# Editing a minibinder against a bacterial MIP18 family-like protein

The target is a bacterial MIP18 family-like domain-containing protein.

Target sequence: MAEPLVTEEDIREALMDVIDPELGFNIVDLGLVYGITVEDGRVEIVMTTTTPGCPATHYLQEGTRERARAVPGVKDVDVTVVWSPPWTPDMMSDRAKRFFGLLEG

Starting binder sequence: RSEMERLYERQFRRMKEAGFPEELIEIHKEYKRRFLRLIERDGPSPRGIREQKRIYEDMERRLRREAERKYEDAEPIMREYRRLLLAAQ

The predicted pose of the binder on its target:
């Protein structure tokens, strides 16, 4: 069984550079990345936006694709935007929740 | 006119309606305009993504500095700002 040159973790870390232009925080901590699959340098990302039909959807989809494509070892990237399940603030990481005032401390 | 421009105009309006301080609204507007220009020139390229991150980090610092200048405790003001962004979803 061959190990991939690039991992899901590598992709997830890189996607922390992608900022939601409406909220001004990275899409990973916002909980907008629903799934990452990596196989033989082929990356599939399933993501959402905070609201269906968000004006920034195309920018985020393309930005996610371009950032993932820049990770060494990545050959192809496919990014799918979905709105089911709908995003909720509960999907944010603790870091994001504290930033937005949803957690004390 | 772009879809993102209309999004930001709605944000400005909601902040005004909530009574958020005008000086901070103006900083928010200035940085959103900088971001729009970046998108138009560089799009979502790797360079554009790095510059966007820098713009938002700089905006946060600038907002905090202005809040600190006008208020004894900036944290409630920054929390309200972020709440207004989140509530606009």

All structures and binding outcomes here are computed predictions, untested by experiment.

## 1. Pro46 to Leu

Changing the binder's Pro46 to Leu raises predicted affinity. In helix 3, proline only grazes the target's Glu66, whereas leucine rests against its Arg67 and Ala70. The longer hydrophobic side chain probably covers more of this target helix, outweighing a new proximity between positive charges on binder Arg50 and target Arg67. This mutant becomes the template for further edits.

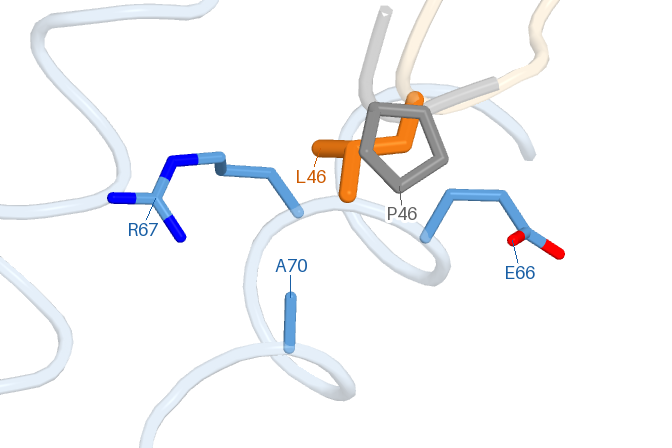
Pro46 to Leu, with the old side chain gray, the new one orange, and target Glu66, Arg67 and Ala70 blue. The close-ups each come from a single predicted structure, whose polar contacts are dashed; the text goes by what most predictions agree on, which may be fewer bonds.

## 2. Leu7 to Arg, Arg82 to Gly

With Leu7 to Arg and Arg82 to Gly, predicted affinity is much higher. In helix 1, arginine keeps leucine's contact with target Glu22, adds a salt bridge to it and reaches target Pro55. In helix 4, glycine gives up most of the contact with target Phe99 and Phe100. The new charge pair is a plausible source of the gain, though the edits are not separated here. Both enter the template.

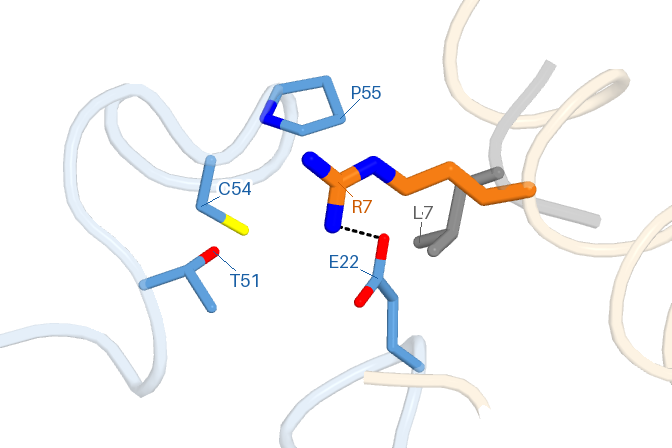
Leu7 to Arg beside target Glu22, Thr51, Cys54 and Pro55.

## 3. Met4 to Leu, Leu85 to Lys

Met4 to Leu with Leu85 to Lys leaves predicted affinity about the same. Leu4 still meets target Glu22 but loses Pro55 and Ala56. Lys85 trades contact with target Phe100 for a hydrogen bond to the backbone of target Leu23. Gains and losses may cancel, and the template stays.

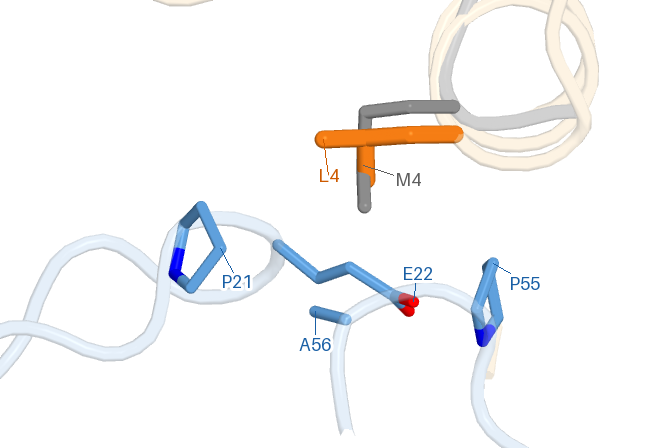
Met4 to Leu near target Pro21, Glu22, Pro55 and Ala56.

## 4. Arg7 to Tyr, Tyr8 to Lys

Predicted affinity is lower for Arg7 to Tyr with Tyr8 to Lys. Neutral Tyr7 touches target Glu22 but cannot form the salt bridge. Tyr8 lies against target Pro21 and hydrogen-bonds to its backbone, while Lys8 finds no lasting partner. Either loss could explain the drop, and neither edit is kept.

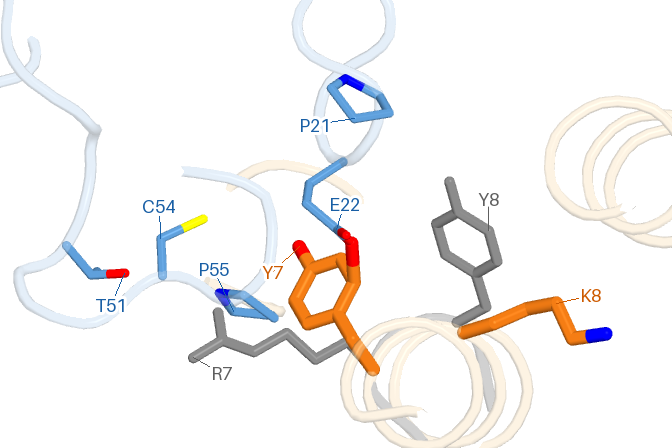
Arg7 to Tyr and Tyr8 to Lys, with target Pro21, Glu22 and Pro55.

## 5. Ile49 to Ala, Gln89 to His

The mutant carrying Ile49 to Ala and Gln89 to His has much lower predicted affinity. Ile49, in helix 3, fits against target Asp17, Val18 and Gly63, but the small alanine only brushes Asp17. At the binder's C-terminus, histidine meets target Glu22 in place of glutamine's contact with Leu23 and hydrogen bond to Thr50. Both edits may contribute, and both are discarded.

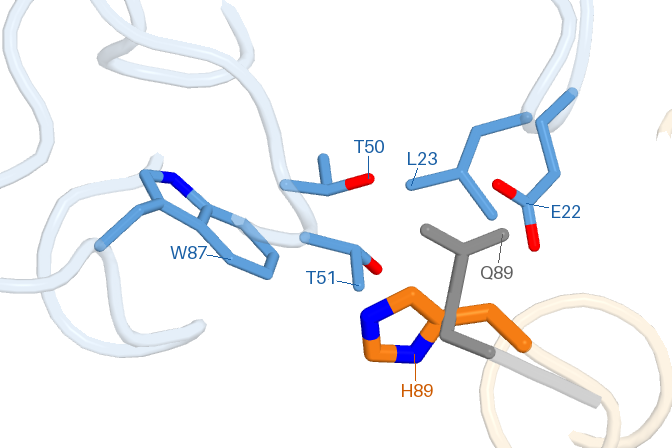
Gln89 to His among target Glu22, Leu23, Thr50 and Trp87.

## 6. Glu3 to Gly, Phe35 to Val

Together, Glu3 to Gly and Phe35 to Val give higher predicted affinity. Their own contacts do not explain it: Gly3 largely lets go of target Pro55, and Val35 in helix 2 only skims target Pro21, where phenylalanine has no steady contact. The benefit may be indirect, since binder Arg7 gains a hydrogen bond to target Thr51, and binder Met4 and Tyr8 reach target Pro21 and Glu22 respectively. The template takes both edits.

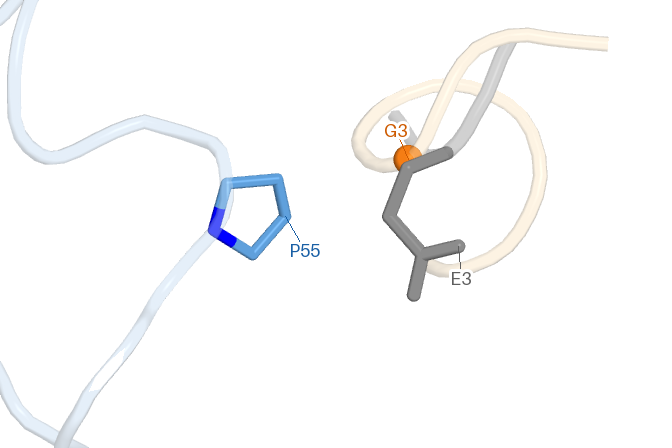
Glu3 to Gly next to target Pro55.

## 7. Arg83 to Tyr

Arg83 to Tyr makes little difference to predicted affinity. This helix 4 residue exchanges its contacts with target Gly101 for contact with Leu102. Its main-chain hydrogen bond to target Phe100, which needs no particular side chain, persists. The template keeps arginine.

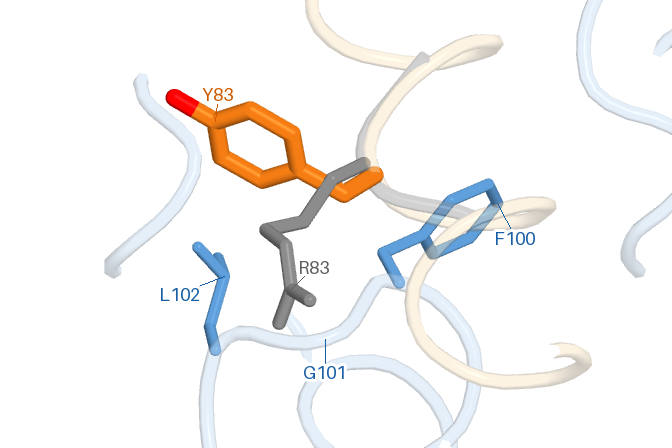
Arg83 to Tyr alongside target Phe100, Gly101 and Leu102.

## 8. Arg50 to Lys, Tyr56 to Leu

Predicted affinity holds steady after Arg50 to Lys and Tyr56 to Leu, both in helix 3. Lys50 makes only glancing contact with target Arg67, perhaps easing repulsion. Leu56 retains target Ile19 but loses Gly24 and Pro21, including the hydrogen bond to Pro21's backbone. The effects may be small or offsetting, and neither edit is adopted.

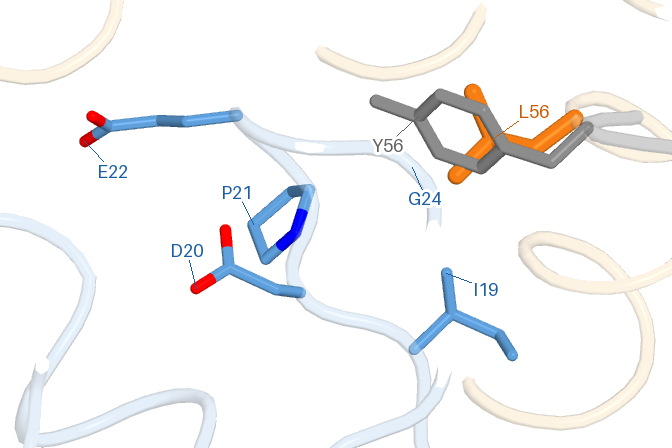
Tyr56 to Leu facing target Ile19, Pro21 and Gly24.

## 9. Gln52 to Tyr, Leu86 to Met

Combining Gln52 to Tyr with Leu86 to Met sharply lowers predicted affinity. Tyr52 sits against target Pro21 and Tyr59 without glutamine's hydrogen bonds to Tyr59 and the Ile19 backbone. Met86 keeps target Phe100, leaves Leu102 and reaches Leu23, Trp87 and Met92, while binder Arg83 loses its main-chain bond to Phe100. The bulky ring or the longer methionine may disturb the fit, so touching more residues need not help. The template is unchanged.

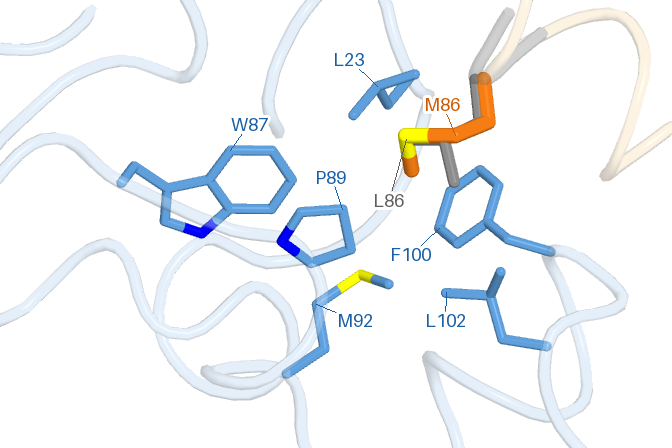
Leu86 to Met amid target Leu23, Trp87, Met92, Phe100 and Leu102.

## 10. Ile39 to Met, Pro44 to Val

Ile39 to Met plus Pro44 to Val yields similar predicted affinity. Met39 in helix 2 preserves contact with target Pro21 and Tyr59 and adds Ala56. In the following loop, valine meets target Tyr59 and Glu62 just as proline does. These nonpolar replacements seem to do the same job and are not carried forward.

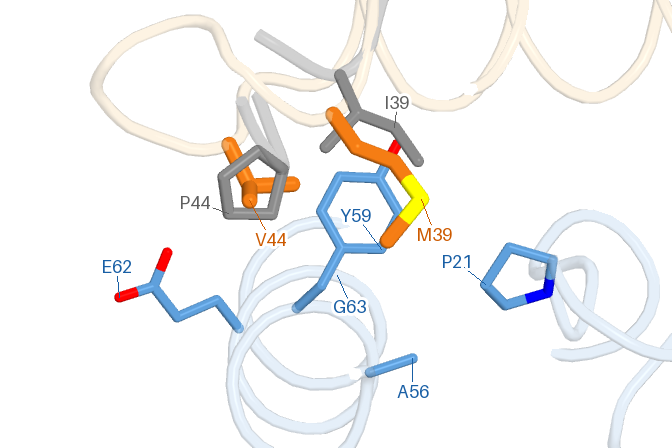
Ile39 to Met and Pro44 to Val, with target Pro21, Ala56, Tyr59 and Glu62.

## 11. Arg7 to Leu, Pro44 to Asp

Predicted affinity falls with Arg7 to Leu and Pro44 to Asp. Leucine forfeits the salt bridge to target Glu22 and the hydrogen bond to target Thr51. Asp44 keeps proline's neighbours but puts a negative charge beside target Glu62. Either could hurt, although the drop in mutant 4 also points to Arg7. The template stands.

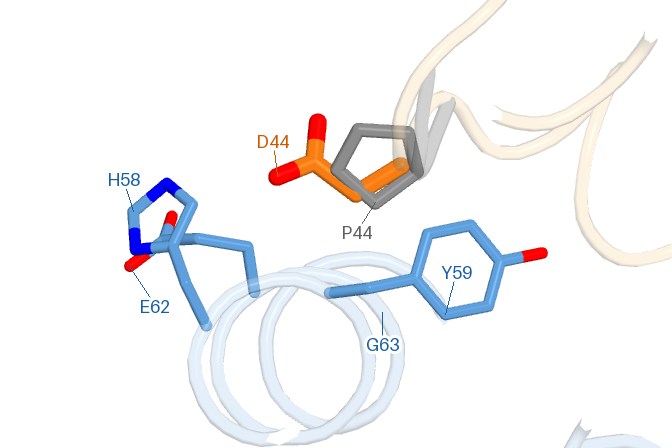
Pro44 to Asp near target His58, Tyr59, Glu62 and Gly63.

## 12. Met4 to Val, Tyr8 to Phe

After Met4 to Val and Tyr8 to Phe, predicted affinity is essentially unchanged. Val4 keeps target Ala56 and swaps Pro21 for Pro55. Phe8 lacks the hydroxyl that bonds to the target backbone, yet still covers target Pro21 and Glu22. Set beside mutant 4, this suggests that the ring matters more than the hydroxyl. Neither edit is retained.

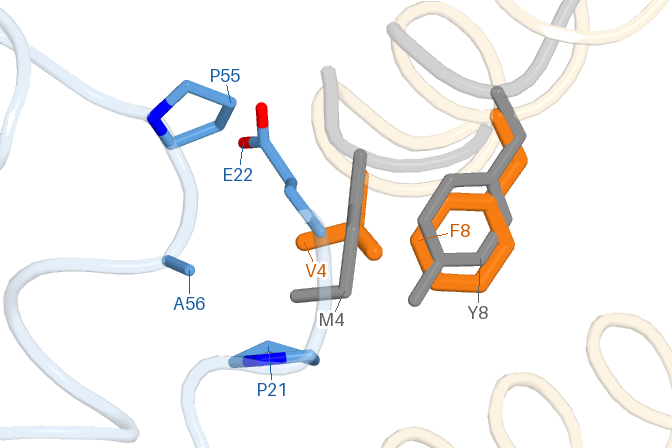
Met4 to Val and Tyr8 to Phe beside target Pro21, Glu22, Pro55 and Ala56.

## 13. Ile39 to Leu, Gln52 to Ala

A mutant with Ile39 to Leu and Gln52 to Ala roughly matches the template's predicted affinity. Leu39 maintains contact with target Pro21 and Tyr59, while Ala52 drops the hydrogen bonds to target Ile19 and Tyr59. Those bonds appear dispensable, so the decline in mutant 9 more likely reflects tyrosine's bulk or Met86. The template stays.

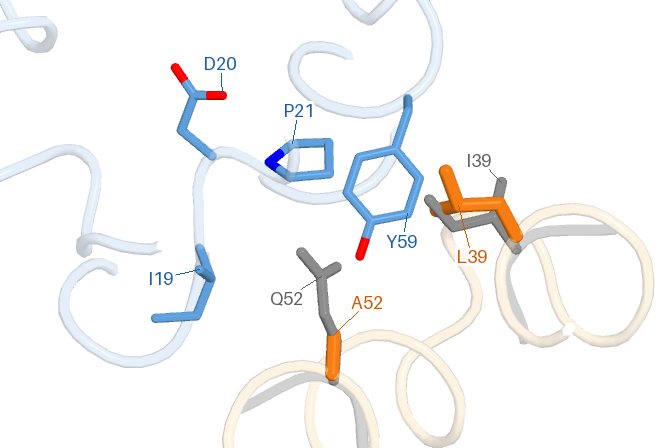
Ile39 to Leu and Gln52 to Ala, with target Ile19, Pro21 and Tyr59.

## 14. Lys32 to Arg

Lys32 to Arg leaves predicted affinity level. From helix 2, either side chain donates hydrogen bonds to the backbone of target Pro21 and Glu22, which probably explains the tolerance. Lysine remains in the template.

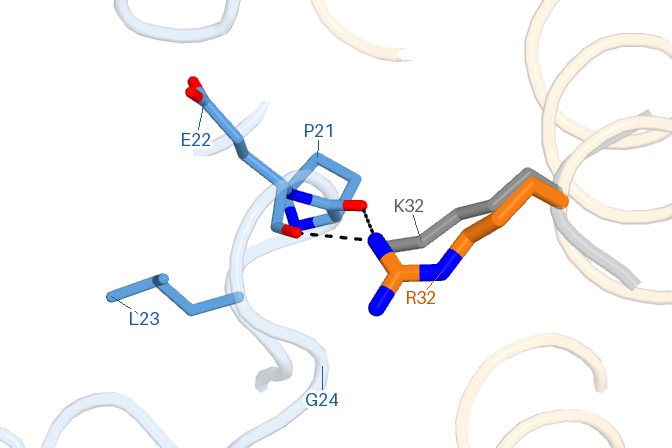
Lys32 to Arg by target Pro21, Glu22, Leu23 and Gly24.

## 15. Gln52 to Lys, Tyr56 to Phe

Predicted affinity hardly moves with Gln52 to Lys and Tyr56 to Phe. Lys52 still bonds to the backbone of target Ile19 and leans on target Tyr59. Phe56 keeps the ring's contacts with target Ile19, Pro21 and Gly24, and the missing hydrogen bond to Pro21 again seems affordable. The edits are set aside.

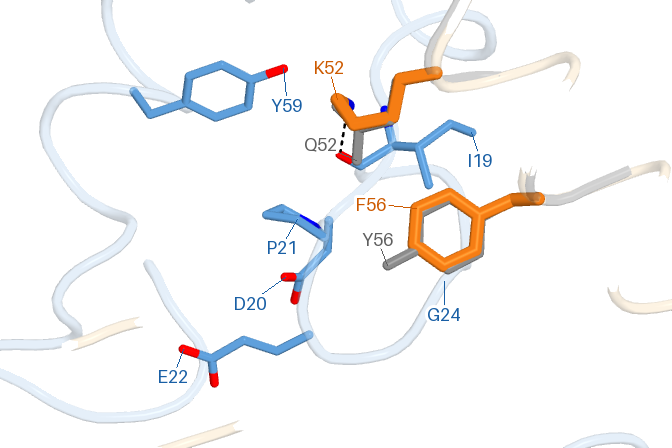
Gln52 to Lys and Tyr56 to Phe near target Ile19, Pro21, Gly24 and Tyr59.

## 16. Met4 to Ile, Lys32 to Ile

With Met4 to Ile and Lys32 to Ile, predicted affinity is far lower. Ile4 touches target Pro55 and Ala56, like the tolerated valine in mutant 12. That casts suspicion on Ile32, whose nonpolar side chain cannot hydrogen-bond to the backbone of target Pro21 and Glu22. Binder Tyr56 also shifts, losing target Ile19 and moving its hydrogen bond from Pro21 to Gly24. Neither edit is kept.

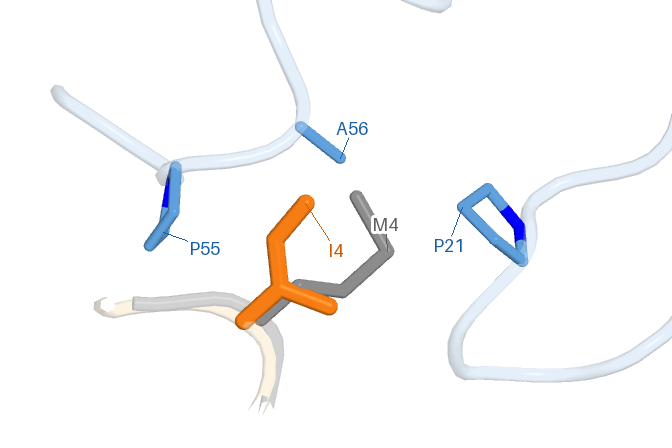
Met4 to Ile with target Pro21, Pro55 and Ala56.

## The best design and what the target favors

Mutant 6 is the best overall, carrying Glu3 to Gly, Leu7 to Arg, Phe35 to Val, Pro46 to Leu and Arg82 to Gly. Its predicted affinity is much higher than the starting binder's, and its interface is modelled with confidence.

Final binder sequence: RSGMERRYERQFRRMKEAGFPEELIEIHKEYKRRVLRLIERDGPSLRGIREQKRIYEDMERRLRREAERKYEDAEPIMREYGRLLLAAQ

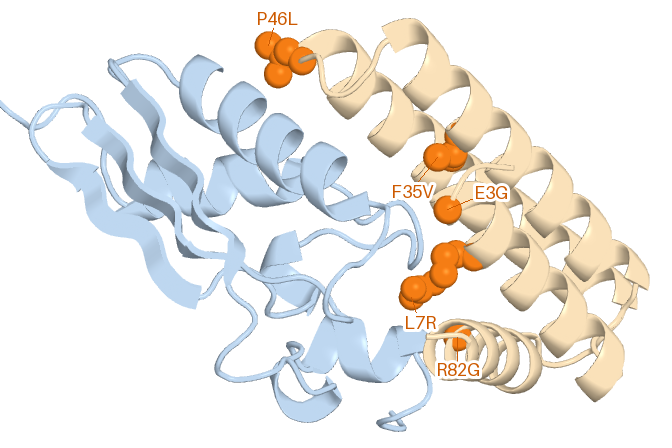
The final complex, with the target pale blue, the binder pale orange and side chains that differ from the start as orange spheres.

The predictions favor a binder that surrounds the target's loop from Ile19 to Gly24. They prefer arginine at binder position 7 to pair with target Glu22, lysine or arginine at 32 to bond to the loop's backbone, and an aromatic ring at 8. Against the target helix bearing Gly63 and Arg67, they favor leucine at binder position 46 and probably isoleucine at 49. Binder Leu86 and Gln89 also appear worth keeping. Most of these preferences are inferred from paired edits.

Binder positions 4, 39, 44 and 56 accept other nonpolar side chains, and 52 accepts alanine or lysine. The predictions argue against uncharged residues at 7 or 32 and, less certainly, against a tiny side chain at 49, a bulky ring at 52 or an acid at 44 beside target Glu62.